Designing a minibinder against a Paenibacillus DUF3888 protein

How does a small protein grip a surface where bulky rings sit beside residues with no side chain at all? This site on a DUF3888 domain-containing protein from an unclassified Paenibacillus mixes aromatic residues, glycines and polar asparagines, with a largely nonpolar strand alongside. A binder has to cover the greasy parts without leaving buried polar groups short of hydrogen bonds.

The target sequence is: MKKKISVVILLSSLLLSPTISADPNDKELLCKEALLTALGPTISNAVNGYYGFPQQYGLYDAEVIKIERERNGAFLFNVTVRVKTFTGPHNPPYGIETMTIAIDSAFPMVIDYKHQDEK

The starting binder, 66 residues long, is: MVEVEEYEEDGYKIVLIKVKMPLSDKKAIAEELIQELLKKGYQMMPNELVMEGDIITSYNYFRKRA

Predicted complex (target, then binder):
């Protein structure tokens, strides 16, 4: 009658060990951050182009909103990112810049850009 | 000051938006034109910023298949 308790404890340990050690969120986060870093020149180019002068943004505040394959079987992707722009050391007023970047075997190009003032 | 040039190159329609402004009075002044081009299916290419004295000139290239 006491063997049932041991089996339950072992099953709980097995469920926690191997699945948790392979955290897909860490990999997904790293991929998104690597993508944002790789797109840095494209994002900076678009922000500077919209403003017409150098404007700052931080990768710390950057987000990957959406990733879509343009069509099935193609290595053509549309990535939507959002960044917060600022002047000086992270002080308001902020701009919210949302852009869609077309990625293929050439260099990335912005195909949509939206600006909003925060506040 | 905003100037617009249109031409074709290598099977693309190209629009160049040149924006010139003083450093002392920086503003985003081409928003509506940029939005129009994006709505027409143009893609924003790499741009160039040039500073000469107190003046910033941006060269903003957009392309679309002809």
């Amino acid at each position: 009658m006491k063997k049932k308790i041991s089996v339950v404890i072992l099953l709980s340990s097995l469920l926690l060990s191997p699945t948790i050690s392979a955290d897909p969120n860490d990999k997904e986060l790293l991929c998104k951050e690597a993508l944002l870093t790789a797109l840095g020149p494209t994002i900076s180019n678009a922000v500077n182009g919209y403003y017409g002068f150098p404007q700052q943004y931080g990768l710390y505040d950057a987000e990957v909103i959406k990733i879509e394959r343009e069509r099935n079987g193609a290595f053509l992707f549309n990535v939507t990112v959002r960044v917060k722009t600022f002047t000086g050391p992270h002080n308001p007023p902020y701009g919210i810049e949302t852009m869609t970047i077309a990625i293929d075997s050439a260099f990335p190009m912005v195909i949509d850009y939206k600006h909003q003032d925060e506040k | 000051m905003v100037e617009v040039e249109e031409y074709e190159e290598d099977g693309y329609k190209i629009v160049l938006i040149k924006v010139k402004m003083p450093l002392s009075d920086k503003k985003a002044i081409a928003e509506e034109l940029i939005q129009e081009l994006l709505k027409k299916g143009y893609q924003m290419m790499p741009n160039e910023l040039v500073m000469e004295g107190d003046i910033i000139t941006s060269y903003n290239y957009f392309r679309k298949r002809a």

All structures and binding effects described here are computed predictions, and none comes from an experiment. Each variant is built on and compared with the template, meaning the best design so far. Substitutions are always in the binder.

1. Met21 to Ser is predicted to impair binding. From the binder's second strand, methionine rests against target Gly52 and Phe53. The serine variant has no reliable modelled pose, but a short, polar side chain is plausibly a poor partner for a phenyl ring.

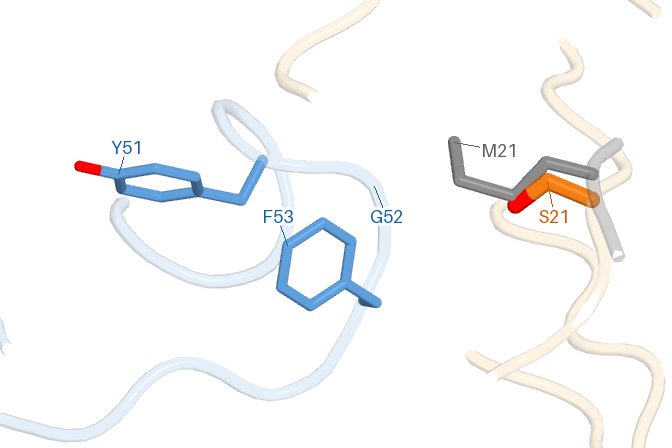
Met21 to Ser near target Tyr51, Gly52 and Phe53, with the old side chain gray, the new one orange and target residues blue. Each close-up shows one of several predicted models, with close polar atoms joined by dashes; the discussion ignores those that don't recur across predictions.

2. Gln43 to Ile with Met45 to Thr scores about level with the template, which stays in place. In the third strand, Gln43 lies against target Met109 and Ile111, while the backbone of Met45 hydrogen-bonds to target Asn45. The variant's placement is too uncertain to say what replaces these contacts.

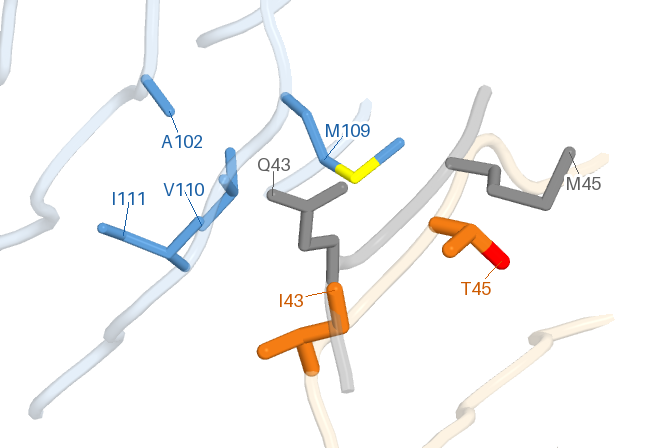
Gln43 to Ile and Met45 to Thr, with target Ala102, Met109, Val110 and Ile111.

3. Lys26 to His is expected to reduce affinity. This loop lysine leans on target Phe53, probably through its flexible hydrocarbon stem. A shorter, stiffer histidine may not reproduce that fit, though there is no dependable model to check.

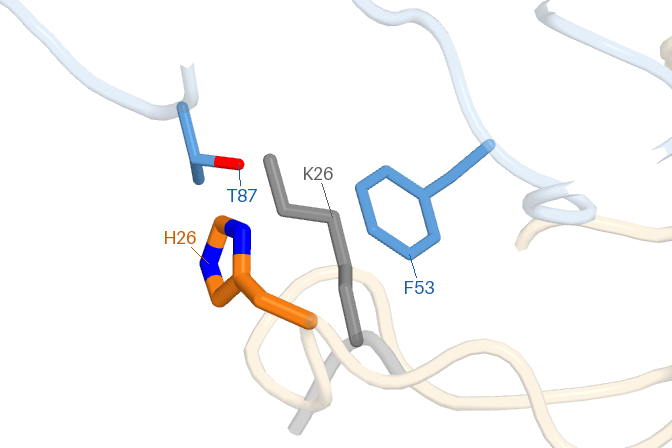
Lys26 to His, with target Phe53 and Thr87.

4. Lys27 to Tyr with Glu31 to Met leaves predicted binding about the same, and neither is kept. Either residue at loop position 27 only grazes target Tyr51 and Phe53. In the helix, Met31 retains glutamate's contact with target Tyr50 but gives up the hydrogen bond, suggesting that this bond is dispensable. Binder Leu49 also loses touch with target Phe53.

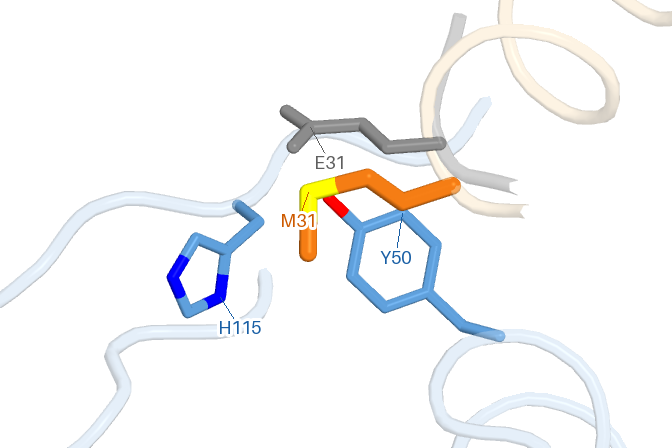
Glu31 to Met, with target Tyr50 and His115.

5. Lys27 to Arg with Arg63 to Tyr scores below the template. Lys27 merely brushes the target, whereas Arg63, in the fourth strand, sits against target Met109. That makes position 63 the likelier cause, but the substitutions are not separated and the new contacts are uncertain.

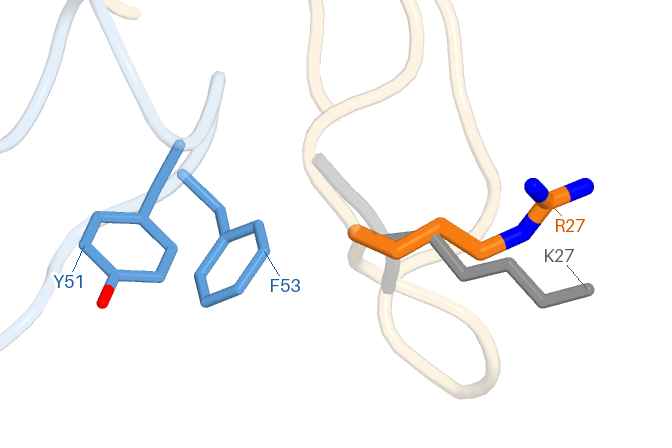
Lys27 to Arg, overlaid on the template's pose, with target Tyr51 and Phe53.

6. Met21 to Val with Glu31 to Trp makes little predicted difference, so the template stands. Valine loses target Gly52 but still reaches Phe53, and tryptophan meets target Tyr50 without glutamate's hydrogen bond. Set beside the serine variant, this suggests that position 21 can shrink if it stays nonpolar.

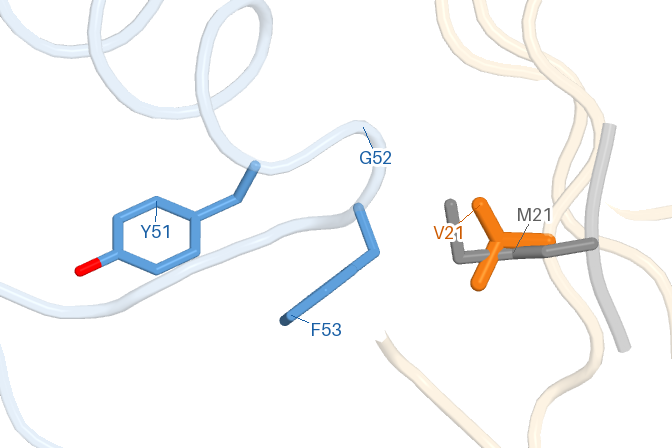
Met21 to Val, with target Tyr51, Gly52 and Phe53.

7. Gln43 to Arg with Ser58 to Leu is predicted to improve binding, and both enter the template. Arginine keeps the contacts with target Met109 and Ile111 and adds a salt bridge to target Glu70, as suits a long stem with a charged tip. In the fourth strand, Leu58 covers target Gly49 as well as Gly52. Elsewhere, binder Met45 meets target Phe107, binder Asn60 hydrogen-bonds to the backbone of target Gly49, and binder Leu49 leaves target Asn48. This comparison alone cannot divide the credit.

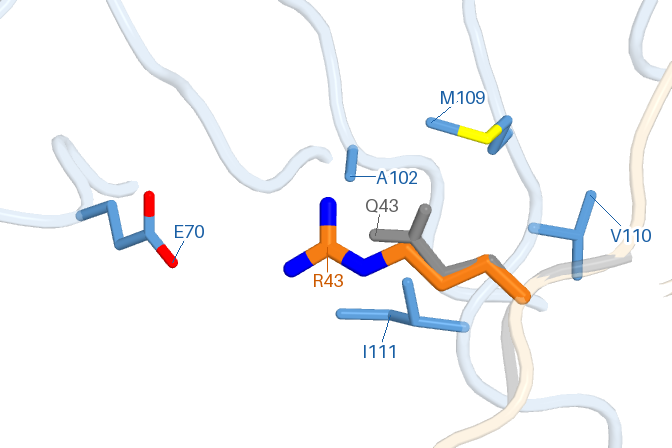
Gln43 to Arg, with target Glu70, Met109 and Ile111.

8. Pro46 to Arg with Ile56 to Val scores above the template and replaces it. Proline touches target Phe107, while arginine only skims target Asn45. Valine keeps target Phe53 but loses Pro54. Binder Val19 gains target Gly52, and binder Met44 loses its packing against target Val110. These contacts do not explain the gain. Removing proline might let the third strand adopt a more regular shape, but neither substitution is tested alone.

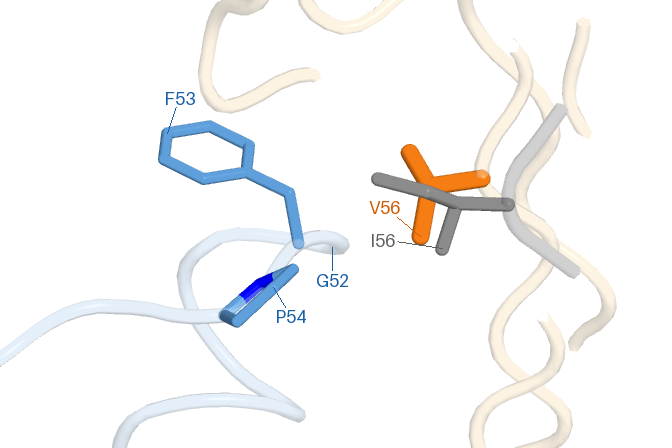
Ile56 to Val, with target Gly52, Phe53 and Pro54.

9. Glu31 to Gln has essentially no effect on expected affinity and is not adopted. Both side chains lie against target Tyr50 and hydrogen-bond to it, so the negative charge appears unnecessary.

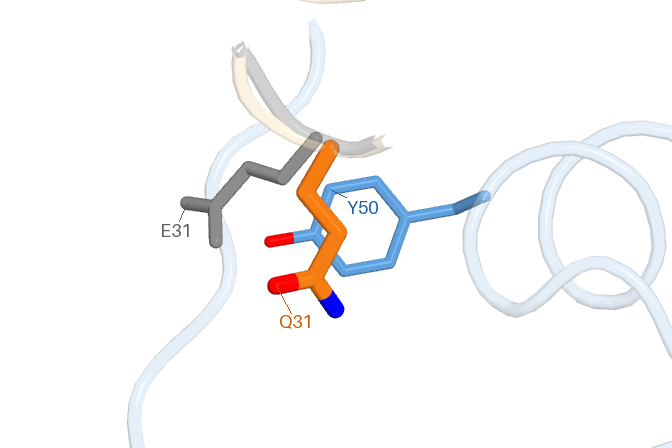
Glu31 to Gln, with target Tyr50.

10. Val50 to Lys scores on a par with the template, which keeps its valine. Neither residue at this third-strand position makes lasting contact with the target, which probably explains why a new charge is tolerated.

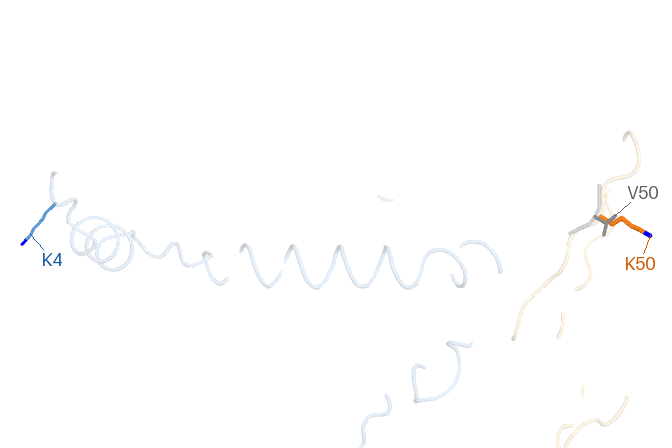
Val50 to Lys, with target Lys4.

11. Arg43 to Thr is predicted to diminish binding sharply. In the current template, arginine stretches across target Met109 and Ile111, although the Glu70 salt bridge no longer appears. The variant cannot be placed reliably. Short, branched threonine has neither arginine's reach nor its charge, and either loss could matter.

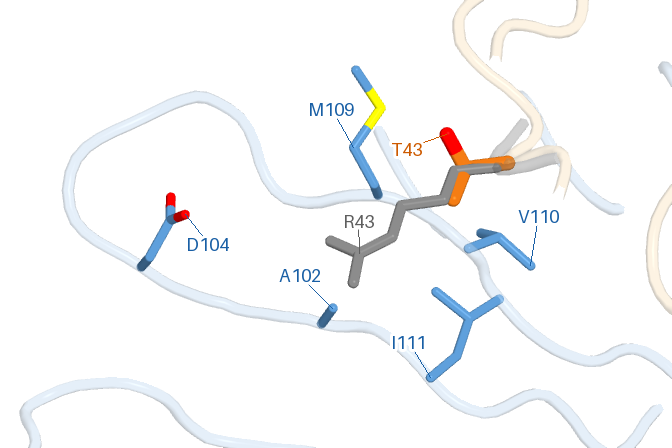
Arg43 to Thr, with target Asp104, Met109 and Ile111.

12. Asn47 to Tyr with Leu58 to Thr scores far below the template. Asn47, in the third strand, nestles against target Asn45 and hydrogen-bonds to its backbone, while Leu58 spans target Asn48, Gly49 and Gly52. A bulky ring may fit poorly so close to the target helix, but with paired substitutions and no trustworthy pose, the cause stays open.

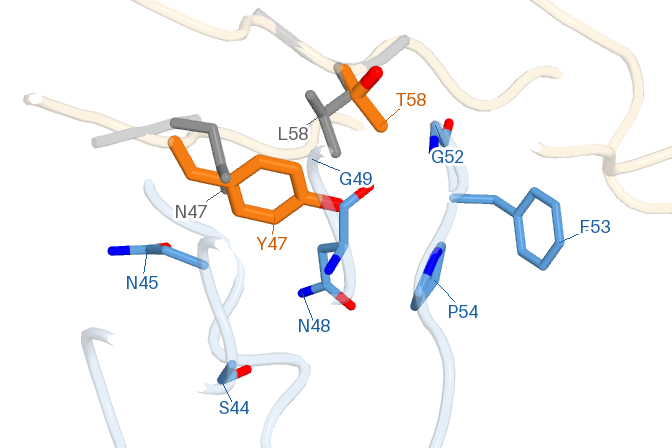
Asn47 to Tyr and Leu58 to Thr, overlaid on the template's pose, with target Asn45, Asn48, Gly49 and Gly52.

13. Met21 to Thr with Val50 to Met is expected to reduce affinity. Methionine at 21 presses on target Phe53, whereas threonine hardly reaches that ring or Gly52. Position 50 still makes no steady contact. Binder Ala28 loses target Tyr51, while binder Val56 gains target Pro54. Position 21 is the likelier cause: threonine resembles the tolerated valine in shape but, like serine, carries a polar hydroxyl.

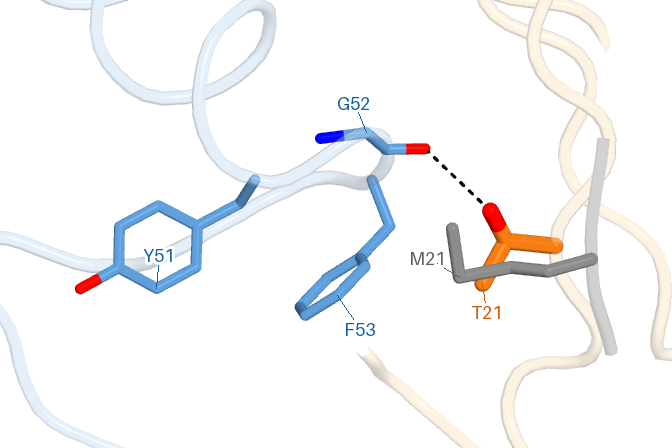
Met21 to Thr, with target Tyr51, Gly52 and Phe53.

14. Lys26 to Val with Glu48 to Tyr is predicted to impair binding severely. Lys26 contacts target Phe53, while Glu48, in the third strand, has no regular partner on the target. No clear bound arrangement emerges for the variant. Together with the histidine result, this suggests that position 26 needs length and flexibility, though the new tyrosine may share the blame.

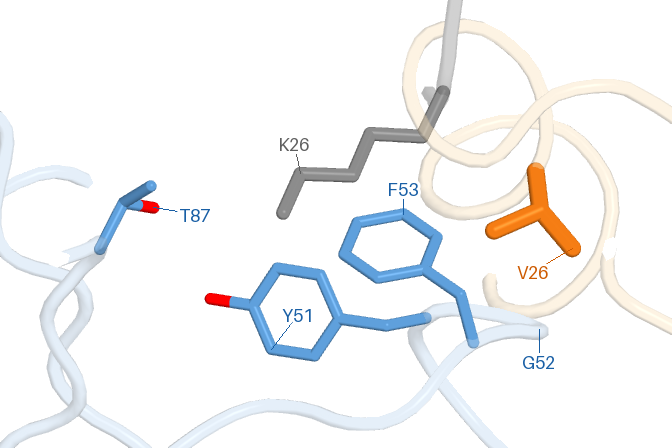
Lys26 to Val, overlaid on the template's pose, with target Tyr51, Gly52, Phe53 and Thr87.

15. Leu58 to Ser is predicted to boost binding, so the starting residue returns to the template. Serine touches only target Gly52, giving up Asn48 and Gly49. Binder Asn47 now contacts both of those, and binder Leu49 regains target Asn48. In exchange, binder Val19 loses target Gly52, and Asn47 loses its hydrogen bond to the target backbone. The small side chain seems to let its neighbors settle against the target helix. This also suggests that Arg43 drives the gain in variant 7, although the surrounding sequence differs.

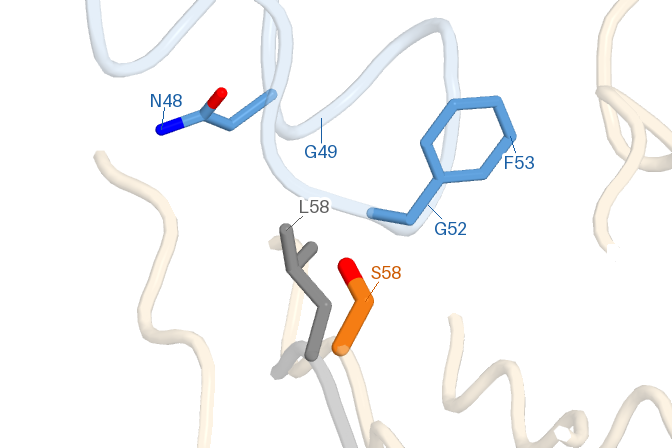
Leu58 to Ser, with target Asn48, Gly49, Gly52 and Phe53.

16. Arg46 to Lys with Leu49 to Phe is expected to reduce affinity greatly. Arg46 makes only glancing contact with target Asn45, and lysine preserves its charge. Leu49, further along the third strand, fits among target Asn48, Phe53 and Pro54. Crowding by the larger, rigid ring is a reasonable guess, but the variant's geometry is unresolved.

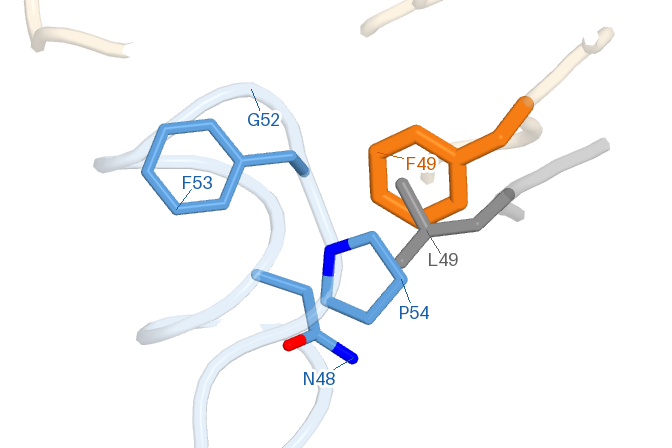
Leu49 to Phe, with target Asn48, Gly52, Phe53 and Pro54.

17. Arg43 to Tyr with Asn47 to Tyr scores far below the template. Tyr43 still meets target Met109 and Ile111, and Tyr47 still meets target Asn45, Asn48 and Gly49, so their own contacts explain little. Binder Ser58 gains a hydrogen bond to the backbone of target Gly52, but binder Ala28 loses target Tyr50 and binder Leu49 loses target Asn48 and Phe53. One or both rings may keep their local partners at the expense of the wider fit.

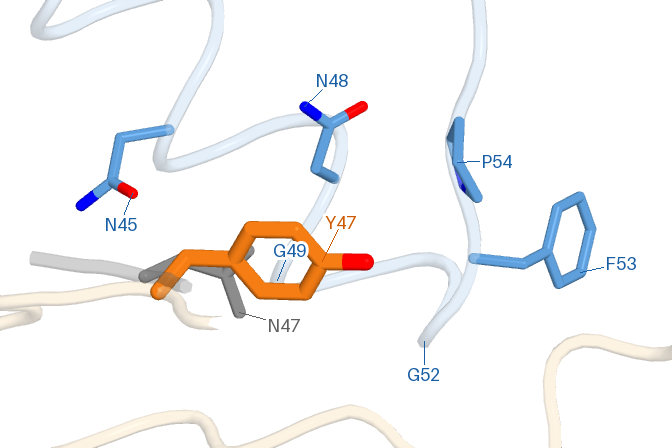
Asn47 to Tyr, with target Asn45, Asn48 and Gly49.

18. Met44 to Ser is predicted to diminish binding by a wide margin. This third-strand methionine tucks against target Ala46 and Val110, and its backbone hydrogen-bonds to that of Val110. Serine could in principle make the same bond, so the loss of nonpolar bulk is the likely problem, although no firm pose confirms it.

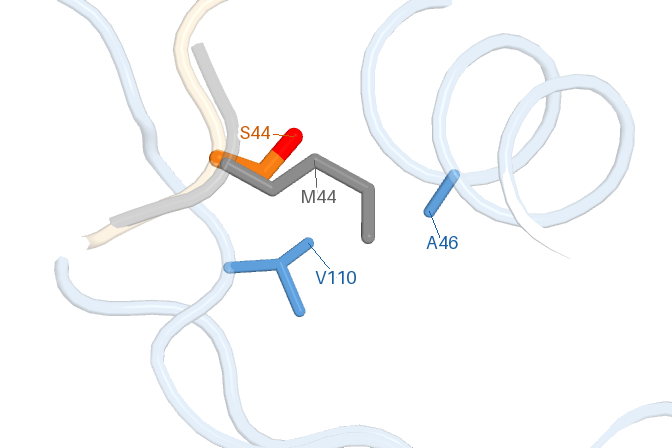
Met44 to Ser, overlaid on the template's pose, with target Ala46 and Val110.

The best design overall is variant 15, which scores far above the start and has a confidently predicted interface. It carries Gln43 to Arg, Pro46 to Arg and Ile56 to Val.

Its sequence is: MVEVEEYEEDGYKIVLIKVKMPLSDKKAIAEELIQELLKKGYRMMRNELVMEGDIVTSYNYFRKRA

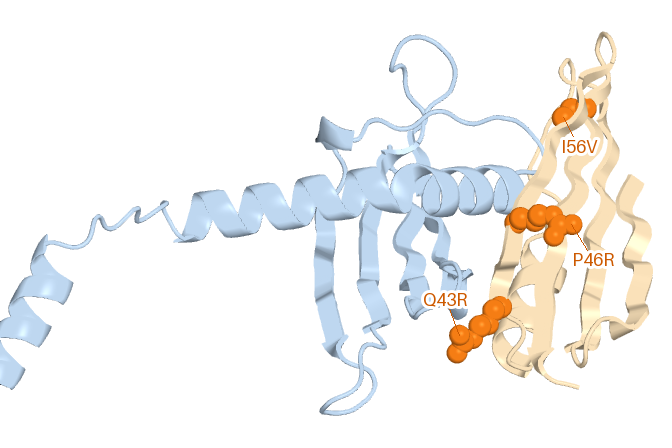
The final complex, with the target pale blue, the binder pale orange and side chains that differ from the start as orange spheres.

What does this target want from a binder? Along the target's strand, the predictions favor long, flexible side chains: Arg43 over target Met109 and Ile111, nonpolar Met44 against target Ala46 and Val110, and probably Arg63 beside target Phe107 and Met109. Around target Phe53, they favor aliphatic contact, supplied by a nonpolar residue at binder position 21, the stem of Lys26, Leu49 and Val56. The support for Val56 comes only in combination with Arg46. Next to the target's glycines, compact residues do best, with serine preferred to leucine at binder position 58 and asparagine retained at 47.

Binder position 31 accepts varied side chains that reach target Tyr50, and position 50 tolerates lysine. The predictions argue against small polar residues at binder positions 21, 43 and 44, and against shortening Lys26. On the evidence of paired substitutions, they also disfavor aromatic rings at 43, 47, 49 and 63.